Substitutions in a minibinder against a Hymenobacter chitinivorans TonB family protein

The starting design is a 77-residue minibinder with two helices and three strands. It lies along a TonB family protein from Hymenobacter chitinivorans, possibly a single domain of it, and pairs its third strand with the target's backbone. All structures here are computed, and each outcome is read from the scoring of a predicted interface, not from an experiment.

Target sequence: MLGVGLELPRCAGAQSEDPGRDPKVVGAAKNPAPPKQGEVFEELGYLFVEQMPVFQAGTSTLTHYLAAHVQYPAQAKKEKIQGTVLVRFMVGPEGKVKRAAVVKSRHPLLDAEALRVVSAMPAWKPGRHNGRPVSVSMTVPIEFKLK

Starting design: SELEKYYEIFKDVVKSMFKEEEEEEEIEEELKEVLKDINKKKFEPFKFPDMIVFEYIRKKKNGKYRRIIVYIHILKL

Predicted structure:
């Protein structure tokens, strides 16, 4: 029960659920001894899930959606303020995007637009774990680049 | 490289979670070990659509474990 997130190989072993997809998986930063059965396991960050939420906006990918909906703030463009804003958000079990927050600020004008565009996303297909829809948090980098 | 870009994002996310905590410096040093693994390209692709997943597990001094999982959406053009 508490071993759900410890077992990256089991996550990798879930490839039978999504044949033909090619996700990127990276290993743990360190290989600590796994907790013994019954040990308390404090989880911070994002829930480990077997199926990630899937962005759905008609025929658009998330990349195309963001490119079409990000509005470069006029004052930031005039002042040539560029950069990347990291936004964390949650996709709930109904697919709603909520709890959007800036993780890495770049500039208030860019931060505000990054939060707006992420919060305005249409509902996603929710993530699943053990066959049930669950809330999943993730981070998206919103790039503001001129030209 | 592209993996180094996502490592920096992962580092920023983890740092934001532990900002002003007593373990911040230890976490910073441990994250350097993550960079070594990434630079050696020892990771195998895993089939999540358009995501890079980092997992970071550490044992606290009180004997409890913290597991940090960060999902970063890849934006391709």
């Amino acid at each position: 029960m508490l071993g759900v997130g410890l077992e990256l190989p089991r996550c990798a072993g879930a490839q039978s659920e999504d044949p033909g997809r090619d996700p990127k998986v990276v290993g743990a930063a360190k290989n600590p001894a796994p907790p013994k059965q019954g040990e308390v396991f404090e989880e911070l960050g994002y829930l480990f899930v077997e199926q990630m939420p899937v962005f759905q906006a008609g025929t658009s990918t998330l990349t195309h959606y963001l490119a079409a909906h990000v509005q470069y703030p006029a004052q930031a463009k005039k002042e040539k303020i560029q950069g990347t804003v990291l936004v964390r958000f949650m996709v709930g079990p109904e697919g709603k995007v909520k709890r959007a927050a800036v993780v890495k600020s770049r500039h208030p004008l860019l931060d505000a637009e990054a939060l707006r565009v992420v919060s305005a996303m249409p509902a996603w297909k929710p993530g699943r774990h053990n066959g049930r829809p669950v809330s999943v948090s993730m981070t998206v980098p919103i790039e503001f680049k001129l030209k | 490289s592209e993996l180094e870009k996502y490592y920096e994002i992962f580092k920023d996310v983890v740092k934001s979670m532990f900002k002003e905590e007593e373990e911040e410096e230890e976490i910073e040093e441990e994250l350097k070990e993550v960079l070594k693994d990434i630079n050696k390209k020892k990771f195998e692709p895993f089939k999540f659509p358009d995501m890079i997943v980092f997992e970071y597990i550490r044992k606290k001094k009180n004997g409890k474990y913290r597991r940090i999982i960060v999902y970063i959406h890849i934006l391709k053009l």

Binder residues 65 to 73 make backbone hydrogen bonds with target E42, L44, Y46 and T139. The binder's first helix covers target L86, V103 and P141, while its tail rests against the target helix carrying L62, T63 and L66. Each round is compared with the reference, the best design so far, which at first is the starting design.

Round 1 tests R67K. Binder R67, in the third strand, lies against target F41 and bonds through its backbone to target E42 and L44. The variant scores far below the reference, and the model cannot place it reliably. Lysine keeps the charge, so the longer reach and flat guanidinium group of arginine may be what matters beside the aromatic ring.

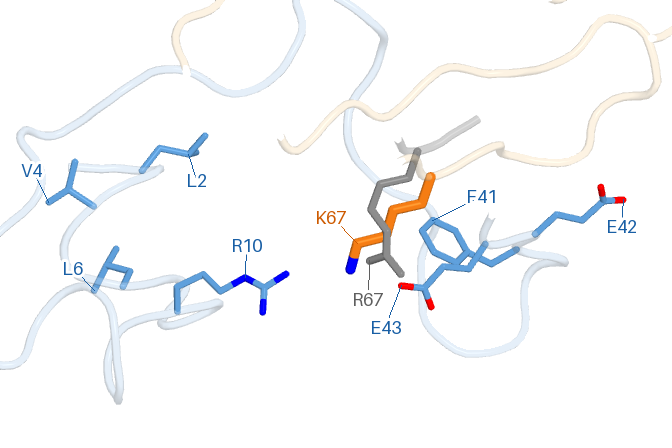
R67K near target F41, E42 and E43, with the old side chain gray, the new one orange and target residues blue. The close-ups each come from a single predicted structure, whose polar contacts are dashed; the discussion ignores those that don't recur across predictions.

Round 2 combines V13I/R66M. V13, in the binder's first helix, touches target V103 and T139, and R66 forms a salt bridge with target E42 and contacts target L44. The pair is predicted to be very damaging, leaving no dependable binding geometry. Crowding by isoleucine and loss of the salt bridge are both plausible causes, but they cannot be separated.

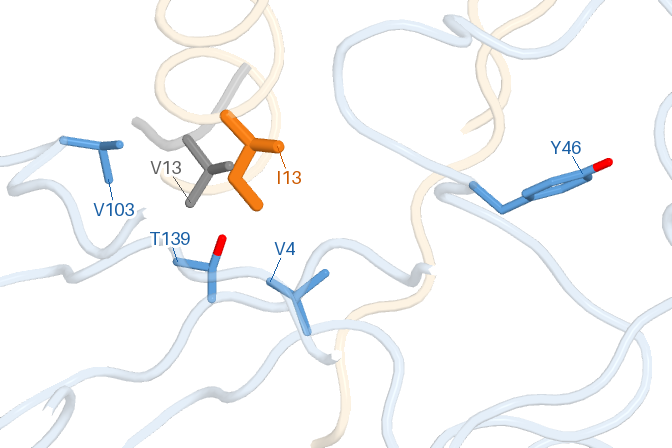
V13I with target Y46, V103 and T139.

In round 3, K64E reverses the charge of a third-strand residue that touches target V40. The variant is predicted to bind much worse, and its placement is uncertain. Target E39, E42 and E43 make this stretch acidic, so an added carboxylate is probably repelled.

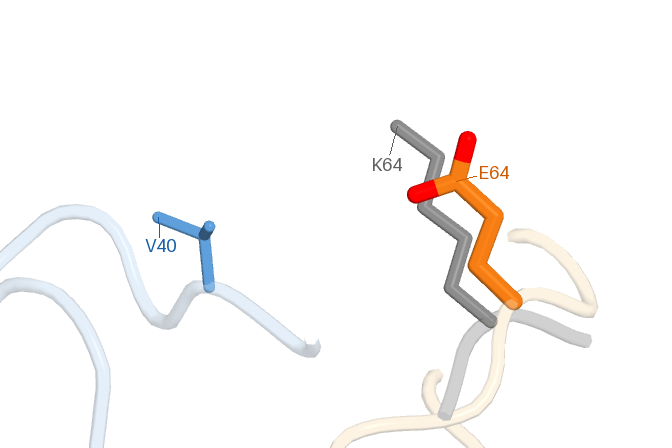
K64E beside target V40.

Round 4 shortens a side chain in the binder's first strand with E44D, at a position without consistent target contact. It scores far below the reference and yields no trustworthy complex. The contacts do not explain this, although aspartate generally suits strands less well than glutamate.

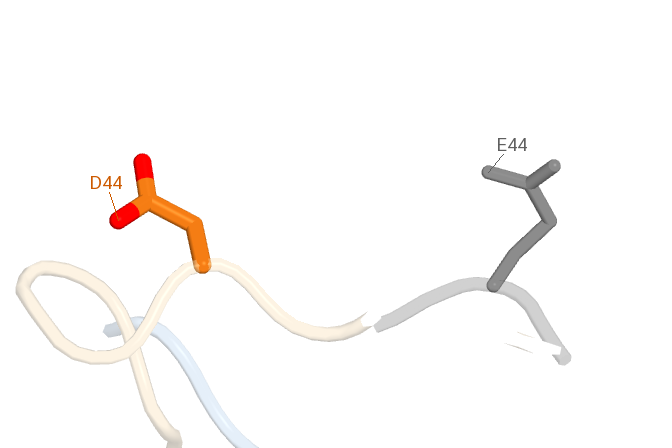
E44D overlaid on the reference pose, with no target residue near enough to draw.

Round 5 tries D37A/F46E, in the binder's second helix and first strand respectively. Neither original residue touches the target steadily. Together the substitutions are predicted to weaken binding, and the pose becomes uncertain. Replacing an aromatic ring with a charge could disturb the binder's sheet, but the alanine may also contribute.

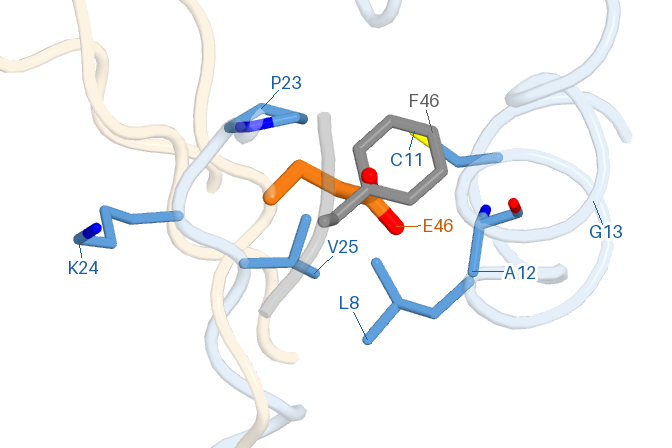
F46E overlaid on the reference pose, near target L8, P23, K24 and V25.

Round 6 changes the same phenylalanine, which has no stable partner on the target, with F46L. The substitution is predicted to be tolerated, scoring level with the reference, and is not kept. The leucine grazes target K30 in a shifted pose. Binder S16 and E20 gain contacts with target V103 and R88, while others, including binder I9 with target P141, are lost. A nonpolar side chain seems sufficient here, without a ring.

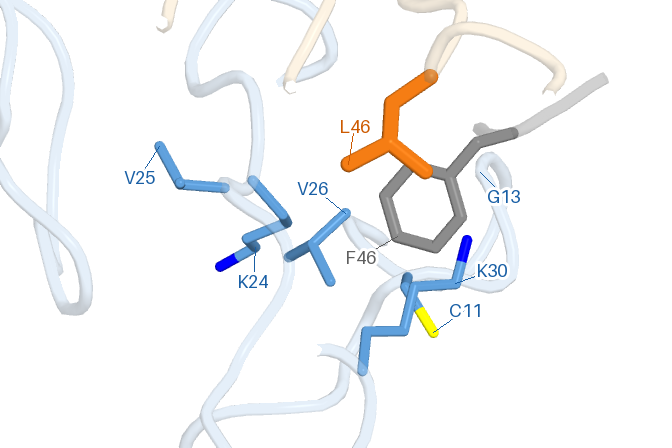
F46L near target K24, V26 and K30, with the old binder overlaid on the new pose.

Round 7 pairs F48I/I52L. Binder F48, in the first strand, rests on target M52, whereas I52, in the second, makes no regular target contact. The result is far below the reference, with no well-defined docking arrangement. Losing the broad aromatic surface may be responsible, though leucine could also alter the packing of the binder's own sheet.

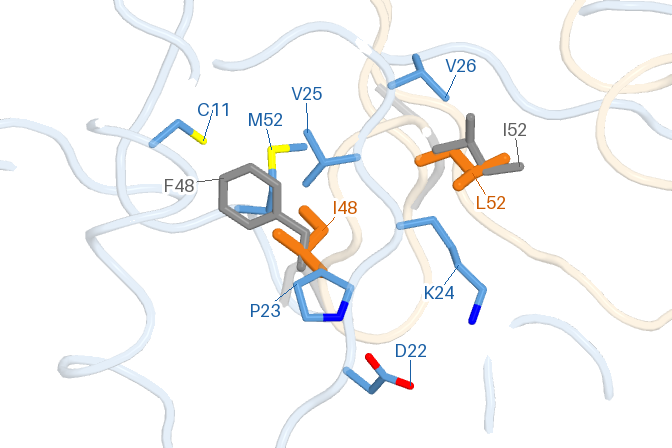
F48I/I52L overlaid on the reference pose, near target P23, V26 and M52.

Round 8 introduces D12E/P45M. D12, in the binder's first helix, touches target L86 and makes a salt bridge with target K104, while P45, in the first strand, has no lasting contact. The pair is predicted to strengthen binding and becomes the reference. E12 lies against L86 and K104 without the salt bridge, and M45 reaches target P23. As the pose shifts, binder E20 forms a salt bridge with target R88 and binder F46 meets target V26, while binder V13 leaves target V103. Glutamate suits a helix better than aspartate, and removing proline frees a backbone amide in a strand, so either change could account for the gain.

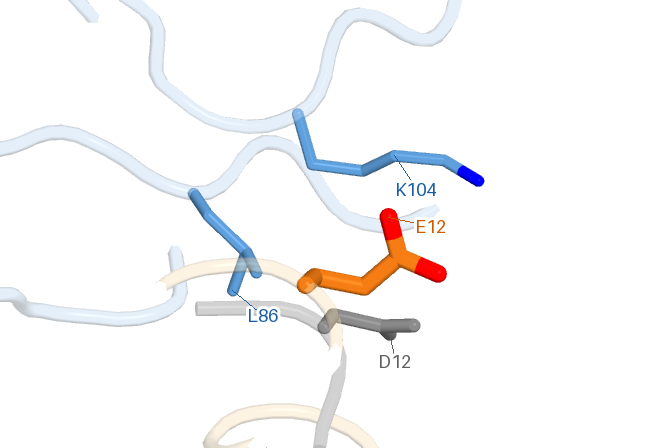
D12E with target L86 and K104.

Round 9 places an aromatic residue early in the binder's first helix with E4F, where the glutamate has no steady target partner. The variant scores about the same as the reference and is set aside. The phenylalanine finds no partner either, which probably explains the indifference. The pose moves, bringing binder S16 to target V103 and separating binder M45 and F46 from target P23 and V26.

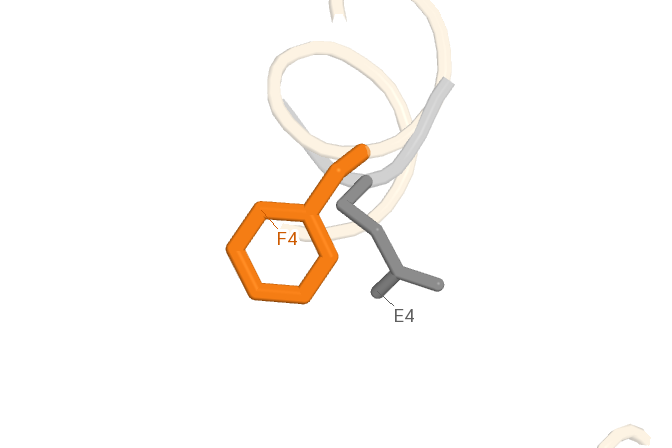
E4F with the old binder overlaid on the new pose and no target residue within drawing range.

Round 10 makes L75V in the binder's tail, where the leucine touches target L62, T63, L66 and V140. This is predicted to be advantageous and is carried forward. Valine retains only T63 and L66, but binder L77 now reaches target E143, and the contact of binder M45 with target P23 disappears. A smaller nonpolar side chain may let the tail settle more comfortably against the target helix. Touching more residues does not necessarily mean fitting better.

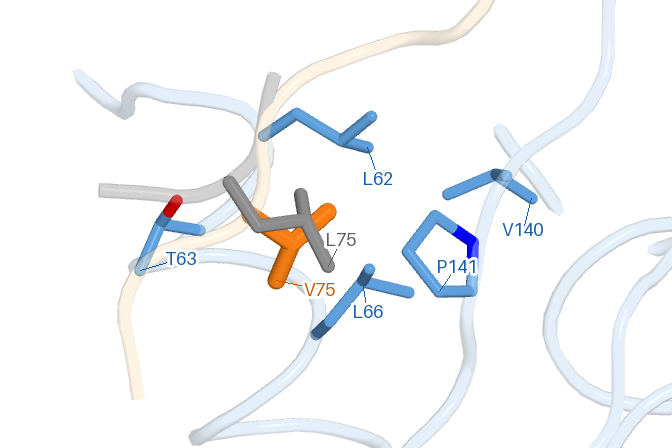
L75V among target L62, T63, L66 and V140.

Round 11 enlarges a third-strand aromatic with Y65W. Binder Y65 lies on target E39 and F41 and makes backbone hydrogen bonds with target V40 and E42. Predicted binding is essentially unchanged, so tyrosine stays. In a shifted pose, tryptophan keeps F41 and the bond to E42 and reaches target P35, but gives up E39 and the bond to V40. Binder K60 also loses its packing on target E42. The gains and losses appear to cancel.

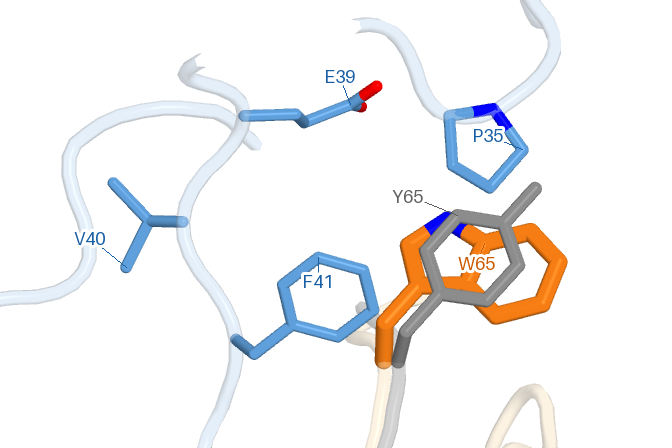
Y65W with target P35, E39, V40 and F41, the old binder overlaid on the new pose.

Round 12 tests I74S at a binder tail position that only brushes target T63. The variant is predicted to bind worse. Serine brushes T63 as well, but the pose changes, with binder L77 losing target E143 and binder H73 gaining target V140. Direct contacts say little about the cause; the branched isoleucine may help hold the tail in an extended shape.

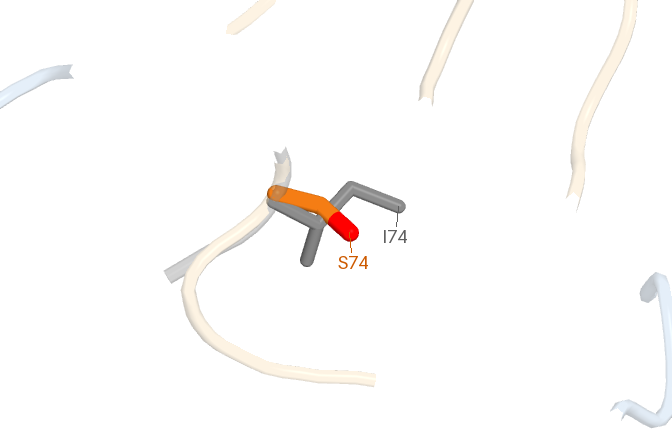
I74S, with no target residue close enough to show.

Round 13 applies H73L at the end of the binder's third strand. The histidine touches target L62 and W124, and its backbone bonds to target T139. The variant scores above the reference and replaces it. Leucine preserves these interactions and adds target F89, M138 and V140. Elsewhere, binder L77 gains target A67 and binder M51 loses target M138. The pocket is lined with nonpolar side chains, which probably suit leucine better than a polar imidazole.

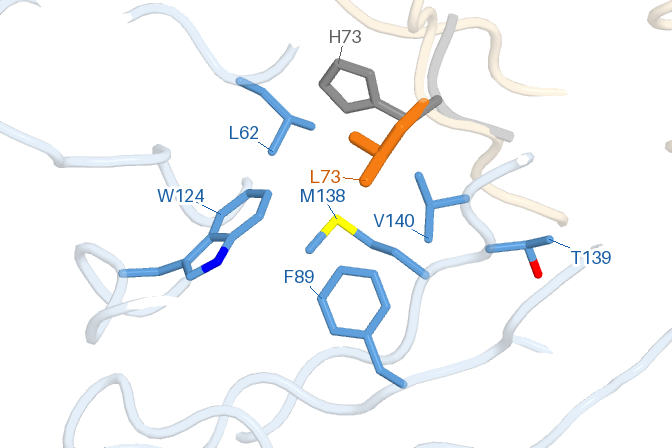
H73L among target L62, F89, W124, M138 and V140.

Round 14 tries F48K. In the current reference, this binder phenylalanine sits against target L8, P9 and A29. The substitution is predicted to weaken binding greatly. Lysine makes only glancing contact with target P19, and the binder moves: its E55 loses target P32, and its K64 loses both target V40 and a salt bridge with target E42. A flexible, charged side chain seems a poor replacement for a ring on this nonpolar patch. Round 7 is consistent with a need for the ring, although it involves a second substitution.

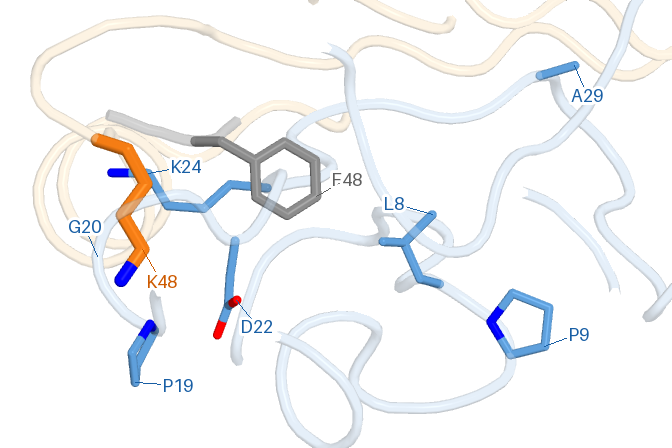
F48K near target L8, P9, P19 and A29.

Round 15 makes L73K, replacing the binder leucine that contacts target L62, F89, W124, M138 and V140. It scores below the reference. Lysine keeps the backbone bond to target T139 and most of the packing, but loses F89. Its hydrocarbon stem can cover part of the pocket, while its charge is probably costly there. As with histidine, the more polar residue fares worse than leucine.

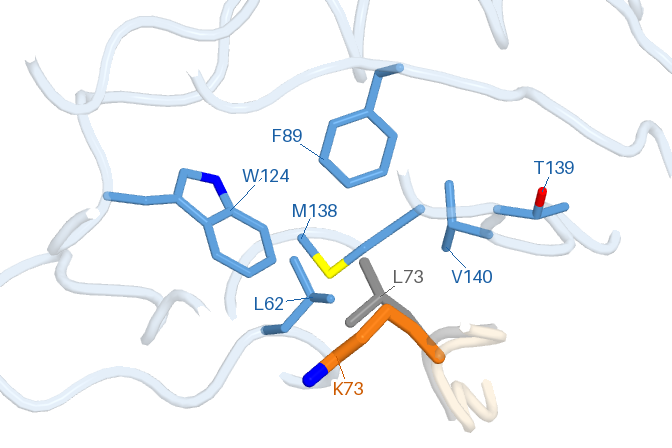
L73K among target L62, F89, W124, M138 and V140.

Round 16 combines F43N/L77G. Binder F43, in a loop, just reaches target K24, and the terminal L77 lies on target L66 and A67. The combination is predicted to be strongly damaging. The pose shifts, and neither new residue holds a target contact. Removing the tail's nonpolar contact is a likely cause, but the loss of F43 may matter too.

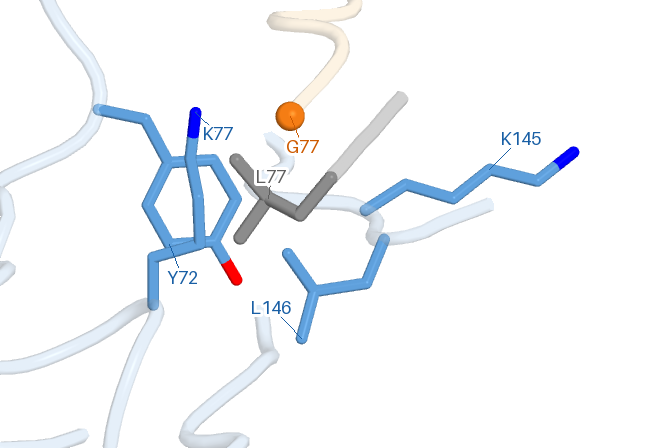
L77G near target Y72, K77, K145 and L146, with the old binder overlaid on the new pose.

Round 17 repeats Y65W, now with L73 in the binder. Here Y65 touches target E39 and F41, hydrogen-bonds to E39, and pairs its backbone with target V40 and E42. The substitution is predicted to be tolerated with no real gain, and is not adopted. Tryptophan keeps E39, F41 and E42 and adds target P35, but drops the backbone bond to V40. In the shifted pose, binder E55 and K64 lose target P32 and V40. Either aromatic seems able to serve.

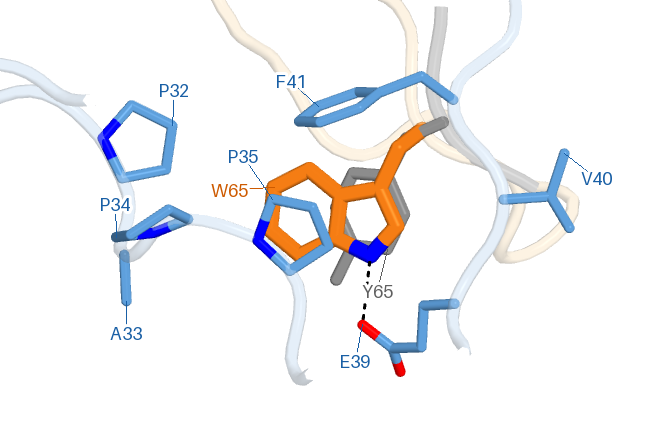
Y65W with target P35, E39, V40 and F41, among other nearby residues.

The best design overall is the reference set in round 13, carrying D12E/P45M/H73L/L75V. It scores far above the starting design, and its interface is predicted with confidence.

Final design: SELEKYYEIFKEVVKSMFKEEEEEEEIEEELKEVLKDINKKKFEMFKFPDMIVFEYIRKKKNGKYRRIIVYILIVKL

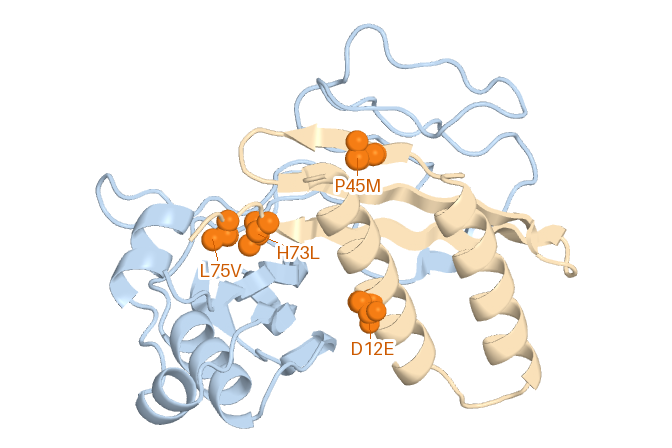
The whole final complex, with the target pale blue, the binder pale orange and side chains that differ from the start as orange spheres.

Against this target, the predictions favor a binder strand that pairs through positions 65, 67, 69, 71 and 73 with the target backbone at V40 to L47 and at T139. Along it, they favor lysine at 64 near the acidic stretch, tyrosine or tryptophan at 65 and arginine at 67 beside target F41, and leucine at 73 in the pocket formed by target L62, F89, W124, M138 and V140. Binder Y71, which spans target Y46, M52, V136 and M138, is central to the modelled interface but is never varied.

Around that strand, the predictions favor phenylalanine at binder position 48 and a nonpolar tail, with isoleucine at 74 and the compact valine at 75. The support for leucine at 77, and for E12 with M45, comes only from paired substitutions. They disfavor an acid at binder position 64, a polar or charged residue at 73, lysine at 48 and serine at 74. Even the conservative R67K and E44D are predicted to be very damaging, so neither chemical similarity nor a lack of target contact makes a substitution safe.